The target is a PbsX family transcriptional regulator from Pseudomonadota, or possibly one domain of it.

Target sequence: MELNIAFGQVLRDIRKQRGLTQEDFSEVSSRTYLSTLERGLKCPTIDKVTQLAEVLSVHPATLITAAFLAQERAVARKALLQQINMELEELGML

Starting binder sequence: PSYEELAERILEFYEAFREGGLSAKTFIKKVDQLLEAEEDEDIAERADDLEFAIIAADPELKAKHDEMMNAEDQGGHEYFKANQ

All structures and effects on binding described here were computed, and none has been checked by experiment.

## Mutant 1: F52R and D73E

Swapping F52R in the binder's helix 3 and D73E in helix 4 left predicted binding about unchanged, so the starting design remained the baseline. F52 had rested against target S35, T36, R39 and L41. Arginine instead hydrogen-bonded to S35, T36 and the T32 backbone, but brought a positive charge close to R39. E73 kept the salt bridge to target K42 while losing the hydrogen bond to Y33. Favorable and unfavorable changes may have cancelled.

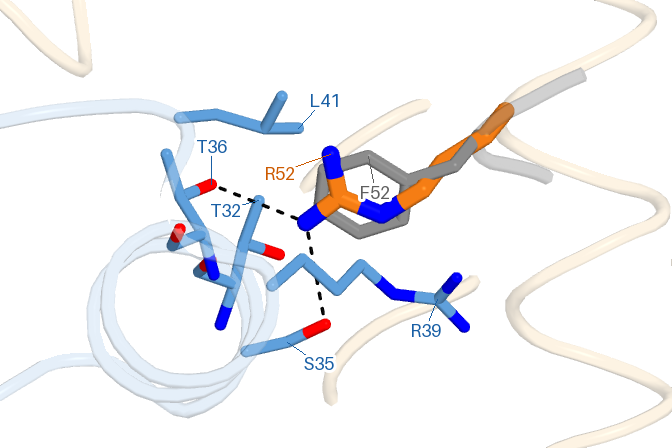
F52R beside target T32, S35, T36, R39 and L41, with the old side chain gray, the new one orange and target residues blue. Each close-up shows one of several predicted models, with close polar atoms joined by dashes; a bond that most other predictions lack is treated as absent in the text.

## Mutant 2: D48P and F52I

Two helix 3 swaps, D48P and F52I, produced a large predicted loss. Binder D48 had formed salt bridges with target R31 and R39 and a hydrogen bond with S35. The mutant could not be placed reliably on the target, so its contacts are unknown. Proline removes the charge and tends to disrupt helices, a plausible cause, although losing the F52 ring may also have mattered.

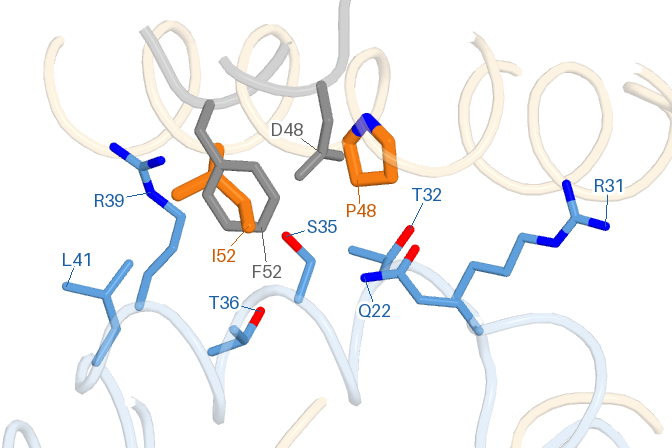
D48P and F52I, with target residues including R31, S35, R39 and L41.

## Mutant 3: D73E and H77L

Pairing D73E with H77L in helix 5 gave a predicted gain, and both swaps entered the baseline. The longer E73 preserved the aspartate's contacts with target Y33 and K42 and also reached T45, hydrogen-bonding to its backbone. L77 gave up the histidine's hydrogen bond to the target V28 backbone but lay along the whole loop stretch from E27 to S30. Both side chains covered more of the target, and either could have helped.

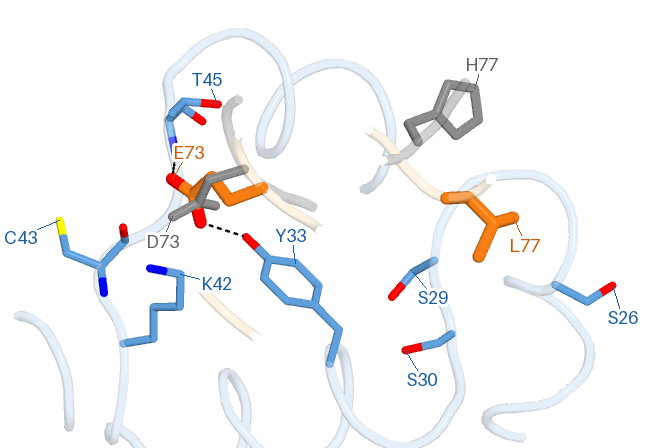
D73E and H77L, with target residues including S29, S30, Y33, K42 and T45.

## Mutant 4: E36S

E36S, in helix 2, brought a predicted gain and was carried forward. The glutamate had leaned against target R31 without forming a salt bridge, whereas serine hydrogen-bonded to target E23. A small, neutral donor probably suited the neighborhood of that acid better than another carboxylate. Elsewhere, binder L77 lost touch with target E27.

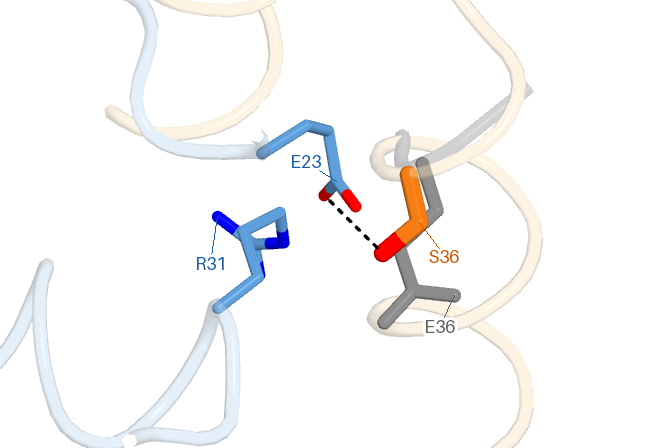
E36S, shown with target E23 and R31.

## Mutant 5: E41K

Reversing a helix 3 charge with E41K led to a predicted loss. The binder traded a salt bridge to target R15 for one to target E23, still touching T21. Meanwhile, binder S36 lost its hydrogen bond to E23, and binder D32 lost its bond to the target T32 backbone. Lysine may have competed with the serine for E23, or been unwelcome near the positive R15.

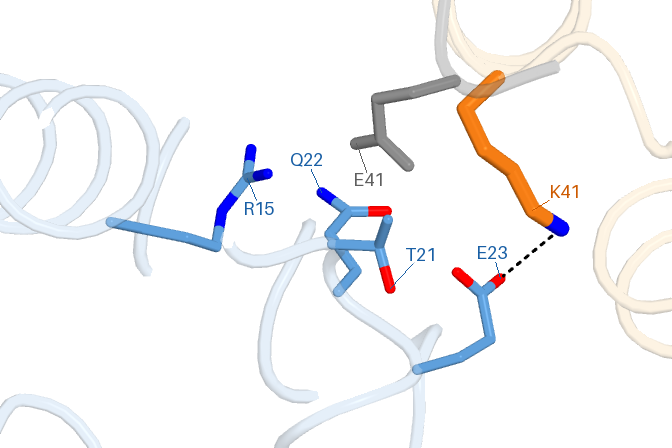
E41K among target R15, T21, Q22 and E23.

## Mutant 6: E51M

A predicted gain followed the helix 3 swap E51M, which joined the baseline. Glutamate had made a salt bridge with target R31, while methionine only grazed T32. Nearby, binder D48 added a backbone hydrogen bond to target R39, binder H65 moved its hydrogen bond from target T36 to T32, and binder D32 exchanged a hydrogen bond to T32 for packing. The contacts do not clearly explain the gain, though the lost bridge may have been redundant with D48 already engaging R31.

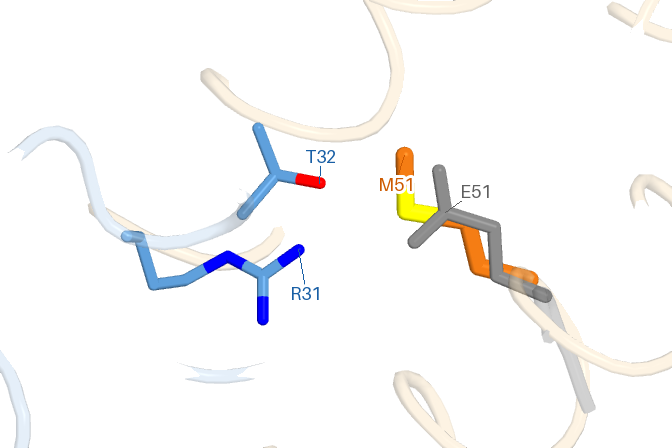
E51M next to target R31 and T32.

## Mutant 7: D32N and D48E

D32N in helix 2, together with D48E, caused a large predicted loss. N32 stayed against target T32 but no longer hydrogen-bonded to its backbone. E48 retained the links to target R31, R39 and S35, apart from the backbone hydrogen bond to R39. Farther away, binder E73 lost its hydrogen bonds to target T45 and picked up a salt bridge with K42. Conservative as they looked, the swaps may have shifted how the binder sat.

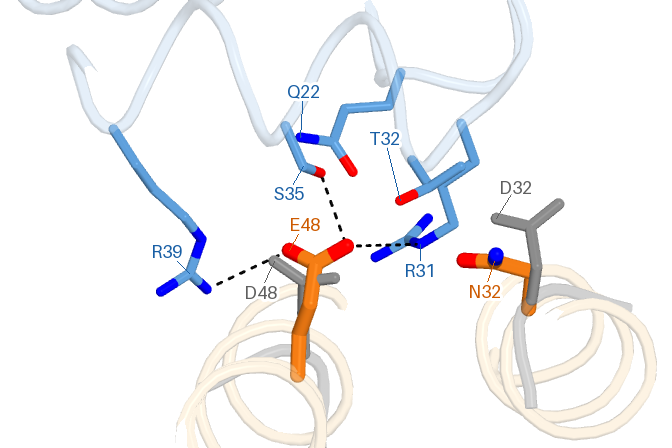
D32N and D48E, with target Q22, R31, T32, S35 and R39.

## Mutant 8: D48E and E73M

The mutant combining D48E with E73M showed a large predicted loss. E48 again kept its salt bridges and lost the backbone hydrogen bond to target R39. Methionine at 73 still touched target Y33 and T45, but could not replace the glutamate's hydrogen bonds to them and no longer met K42 or P44. That site appears to favor a polar group, although D48E, shared with the previous mutant, was also a suspect.

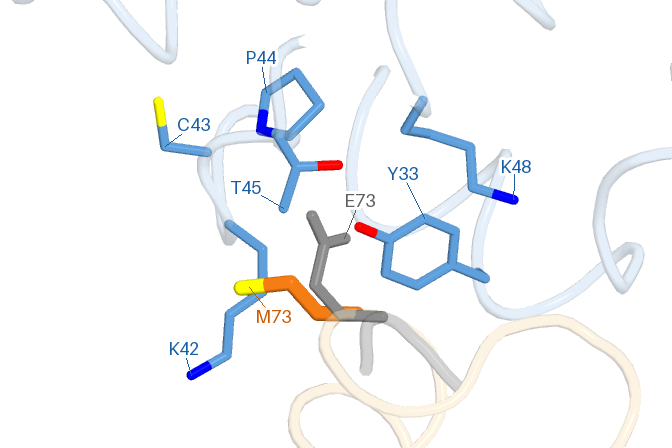
E73M, with target residues including Y33, K42, P44 and T45.

## Mutant 9: T26Q and E72D

With T26Q in helix 2 and E72D in helix 4, the result was a predicted loss. Binder position 26 had no lasting contact with the target before or after. D72, like the glutamate, hydrogen-bonded to the side chain and backbone of target S30 and lay against Y33. The differences were elsewhere, including lost hydrogen bonds from binder D48 to target R39 and from binder E73 to target T45. Holding S30 with a shorter side chain may have disturbed these other contacts.

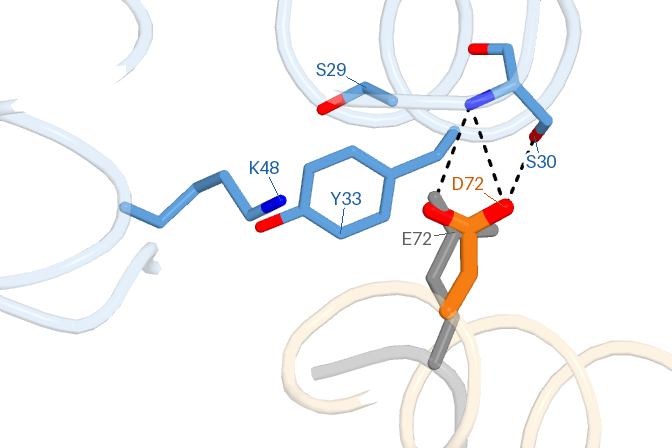
E72D near target S29, S30, Y33 and K48.

## Mutant 10: L35W and D48Y

Introducing two aromatics, L35W in helix 2 and D48Y, resulted in a large predicted loss. Tryptophan rested on target R31 as leucine had. Tyrosine hydrogen-bonded to target T32 and touched S35, but the salt bridges to R31 and R39 were gone, as was the bond between binder S36 and target E23. Removing the acid between two arginines seems the likeliest cause, though the tryptophan's bulk cannot be excluded.

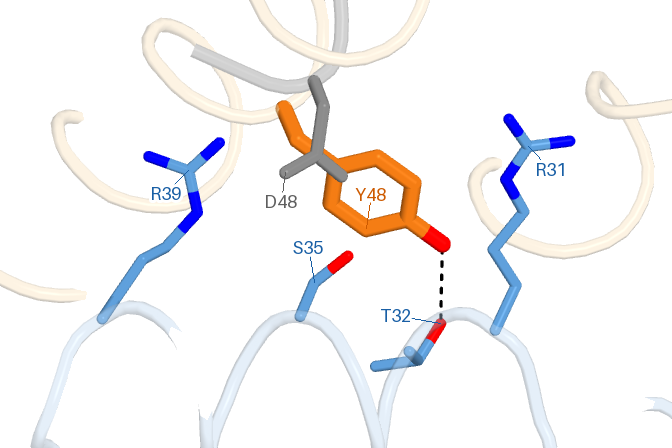
D48Y among target R31, T32, S35 and R39.

## Mutant 11: E72D

On its own, E72D gave a predicted loss, showing that this swap was costly even without T26Q. Its contacts with target S30 and Y33 again survived. Once more, binder D48 lost its backbone hydrogen bond to target R39, and binder E73 lost a hydrogen bond to target T45 while gaining a salt bridge to K42. The glutamate's extra methylene probably let it reach S30 without displacing the rest of the interface.

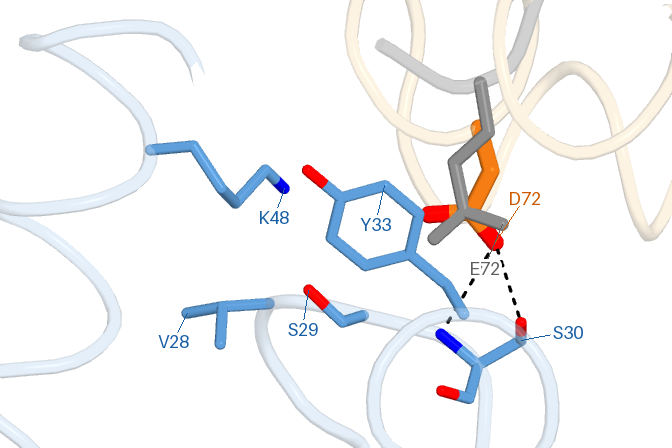
E72D, shown with target V28, S29, S30, Y33 and K48.

## Mutant 12: E41Q

The swap E41Q made no appreciable difference to predicted binding and was not kept. Glutamine remained against target T21 but gave up the salt bridge to R15. That bridge therefore seemed dispensable, which suggests that the loss with E41K came from introducing lysine more than from removing the acid.

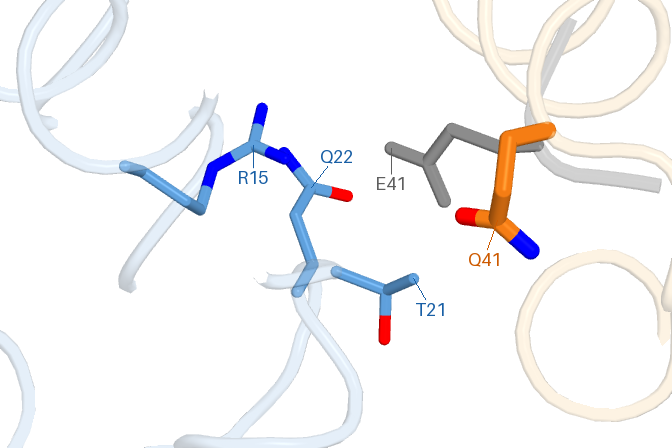
E41Q beside target R15, T21 and Q22.

## Mutant 13: G76D

G76D, in the loop between binder helices 4 and 5, came with a large predicted loss. Glycine had scarcely brushed target K48, whereas aspartate settled against it and formed a salt bridge, so the local contacts do not account for the result. Glycine allows backbone angles that other residues adopt poorly, and this turn may have needed them. Contacts also shifted at binder D32, D48 and H65.

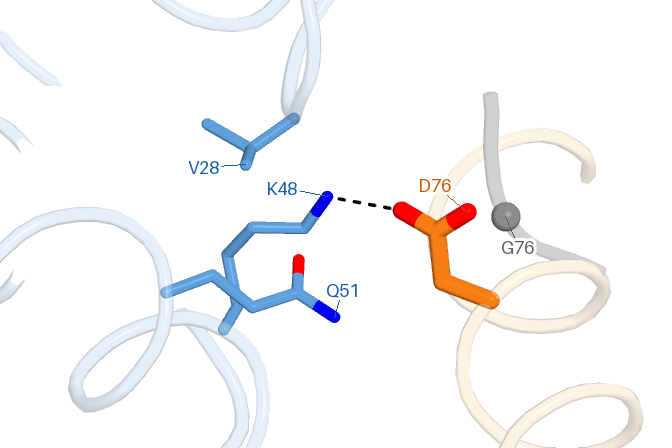
G76D near target V28, K48 and Q51.

## Mutant 14: D49W

A large predicted loss accompanied D49W in helix 3. The aspartate's salt bridge to target R39 gave way to simple packing, and neighboring binder D48 lost its backbone hydrogen bond to the same arginine. An indole can stack favorably on arginine, but here it was apparently a poor substitute for a compact negative charge.

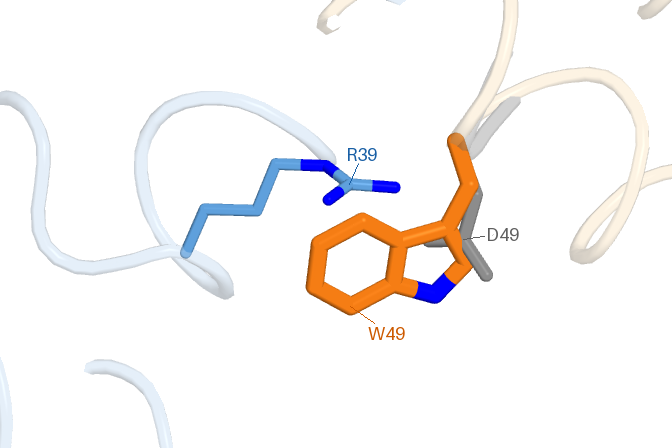
D49W next to target R39.

## Mutant 15: E73D

Restoring the original aspartate with E73D amounted to a predicted loss. D73 hydrogen-bonded to target Y33 and made a salt bridge with K42, but fell short of P44 and T45. Because binder L77 stayed in place, this mutant isolated the value of glutamate at 73 in the current baseline. Its advantage most likely lay in reaching the side chain and backbone of target T45.

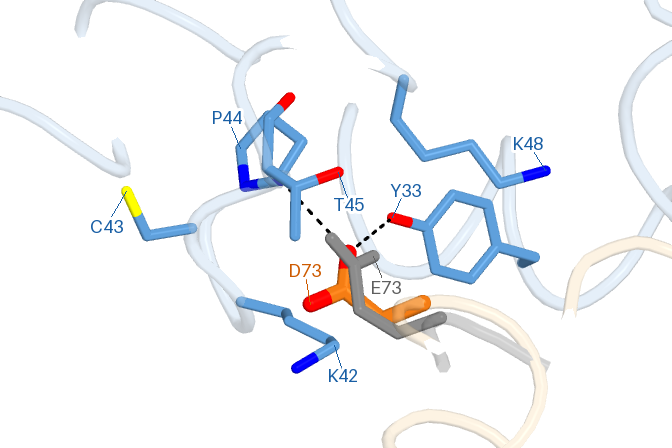
E73D, with target residues including Y33, K42, P44 and T45.

## Mutant 16: F52M and L77Y

F52M and L77Y together yielded a predicted loss. Of the target patch that phenylalanine had covered, methionine touched only R39, leaving S35, T36 and L41. Y77 hydrogen-bonded to the target E27 backbone but lost the leucine's contacts with S29 and S30. A new salt bridge from binder K81 to target E27 evidently did not compensate. Reduced coverage at either site could have been responsible.

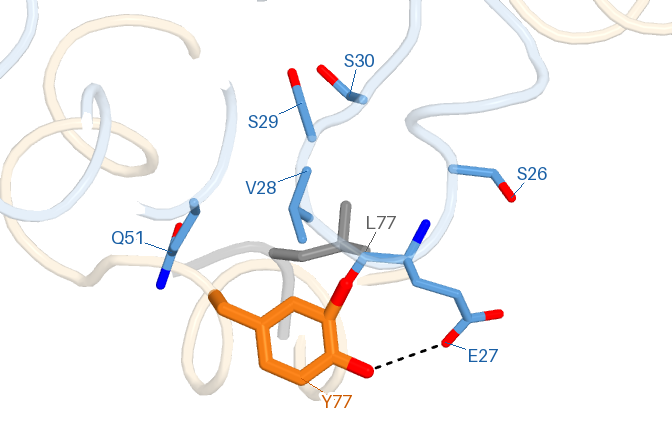
L77Y beside target S26, E27, V28, S29, S30 and Q51.

## Mutant 17: E72S

Shortening the side chain with E72S led to a large predicted loss. Serine still touched target Y33 but made no hydrogen bonds to S30, and binder L77 came away from target S29 and S30. Aspartate had kept those bonds and cost less, so this position seemed to need both the carboxylate and the glutamate's reach.

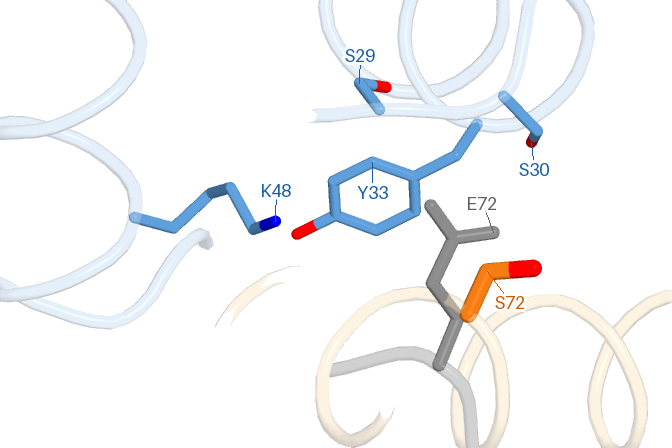
E72S among target S29, S30, Y33 and K48.

## Mutant 18: L35V and F52N

For L35V with F52N, the outcome was a predicted loss. Valine maintained the contact with target R31, while asparagine met only R39 of the patch under F52. Binder D32 also lost its hydrogen bond to the target T32 backbone, and binder M69 left target T36. The reduced coverage at 52 echoed the methionine variant and is a plausible cause, though the two swaps were not separated.

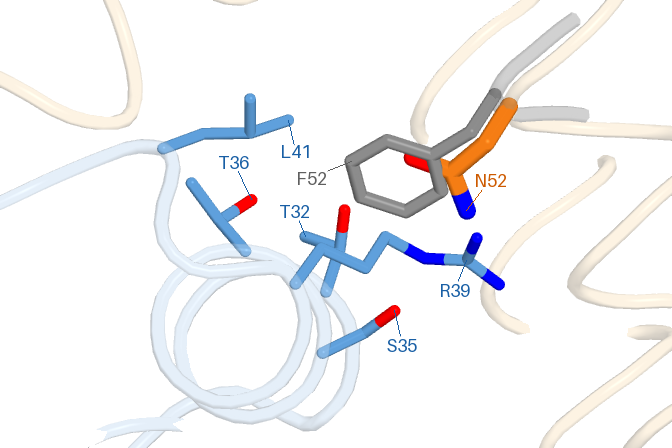
F52N, shown with target T32, S35, T36, R39 and L41.

## What this target wants from a binder

The best design was mutant 6, which carried E36S, E51M, D73E and H77L and showed a large predicted gain over the start, with a confidently modeled interface.

Its sequence: PSYEELAERILEFYEAFREGGLSAKTFIKKVDQLLSAEEDEDIAERADDLMFAIIAADPELKAKHDEMMNAEEQGGLEYFKANQ

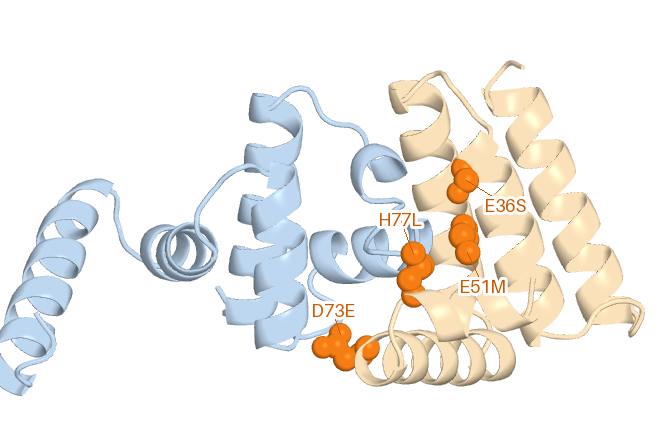
The whole final complex, with the target pale blue, the binder pale orange and side chains that differ from the start as orange spheres.

The predictions favor short acids on binder helix 3 facing the target's arginines: D48 between R31 and R39, and D49 against R39. Every mutant that altered D48 suffered a large predicted loss, although each carried a second swap. On helix 4 they favor longer acids, with E72 hydrogen-bonding to target S30 and E73 spanning target Y33 and T45. Shortening either by a single methylene weakened predicted binding.

Around these polar anchors, the favored design has broad nonpolar contacts, with F52 over target S35, T36, R39 and L41, and L77 along the target's E27 to S30 loop, though neither position was varied alone. Acids are not preferred everywhere: a small hydrogen-bonding serine did better at binder position 36, methionine did better at 51, and glutamine served about as well at 41.

The predictions argue against lysine at binder position 41, tryptophan at 49, aspartate in place of the loop glycine at 76, and probably proline within helix 3. A new salt bridge alone is no reason to keep a swap, since both E41K and G76D made one and still lost predicted binding.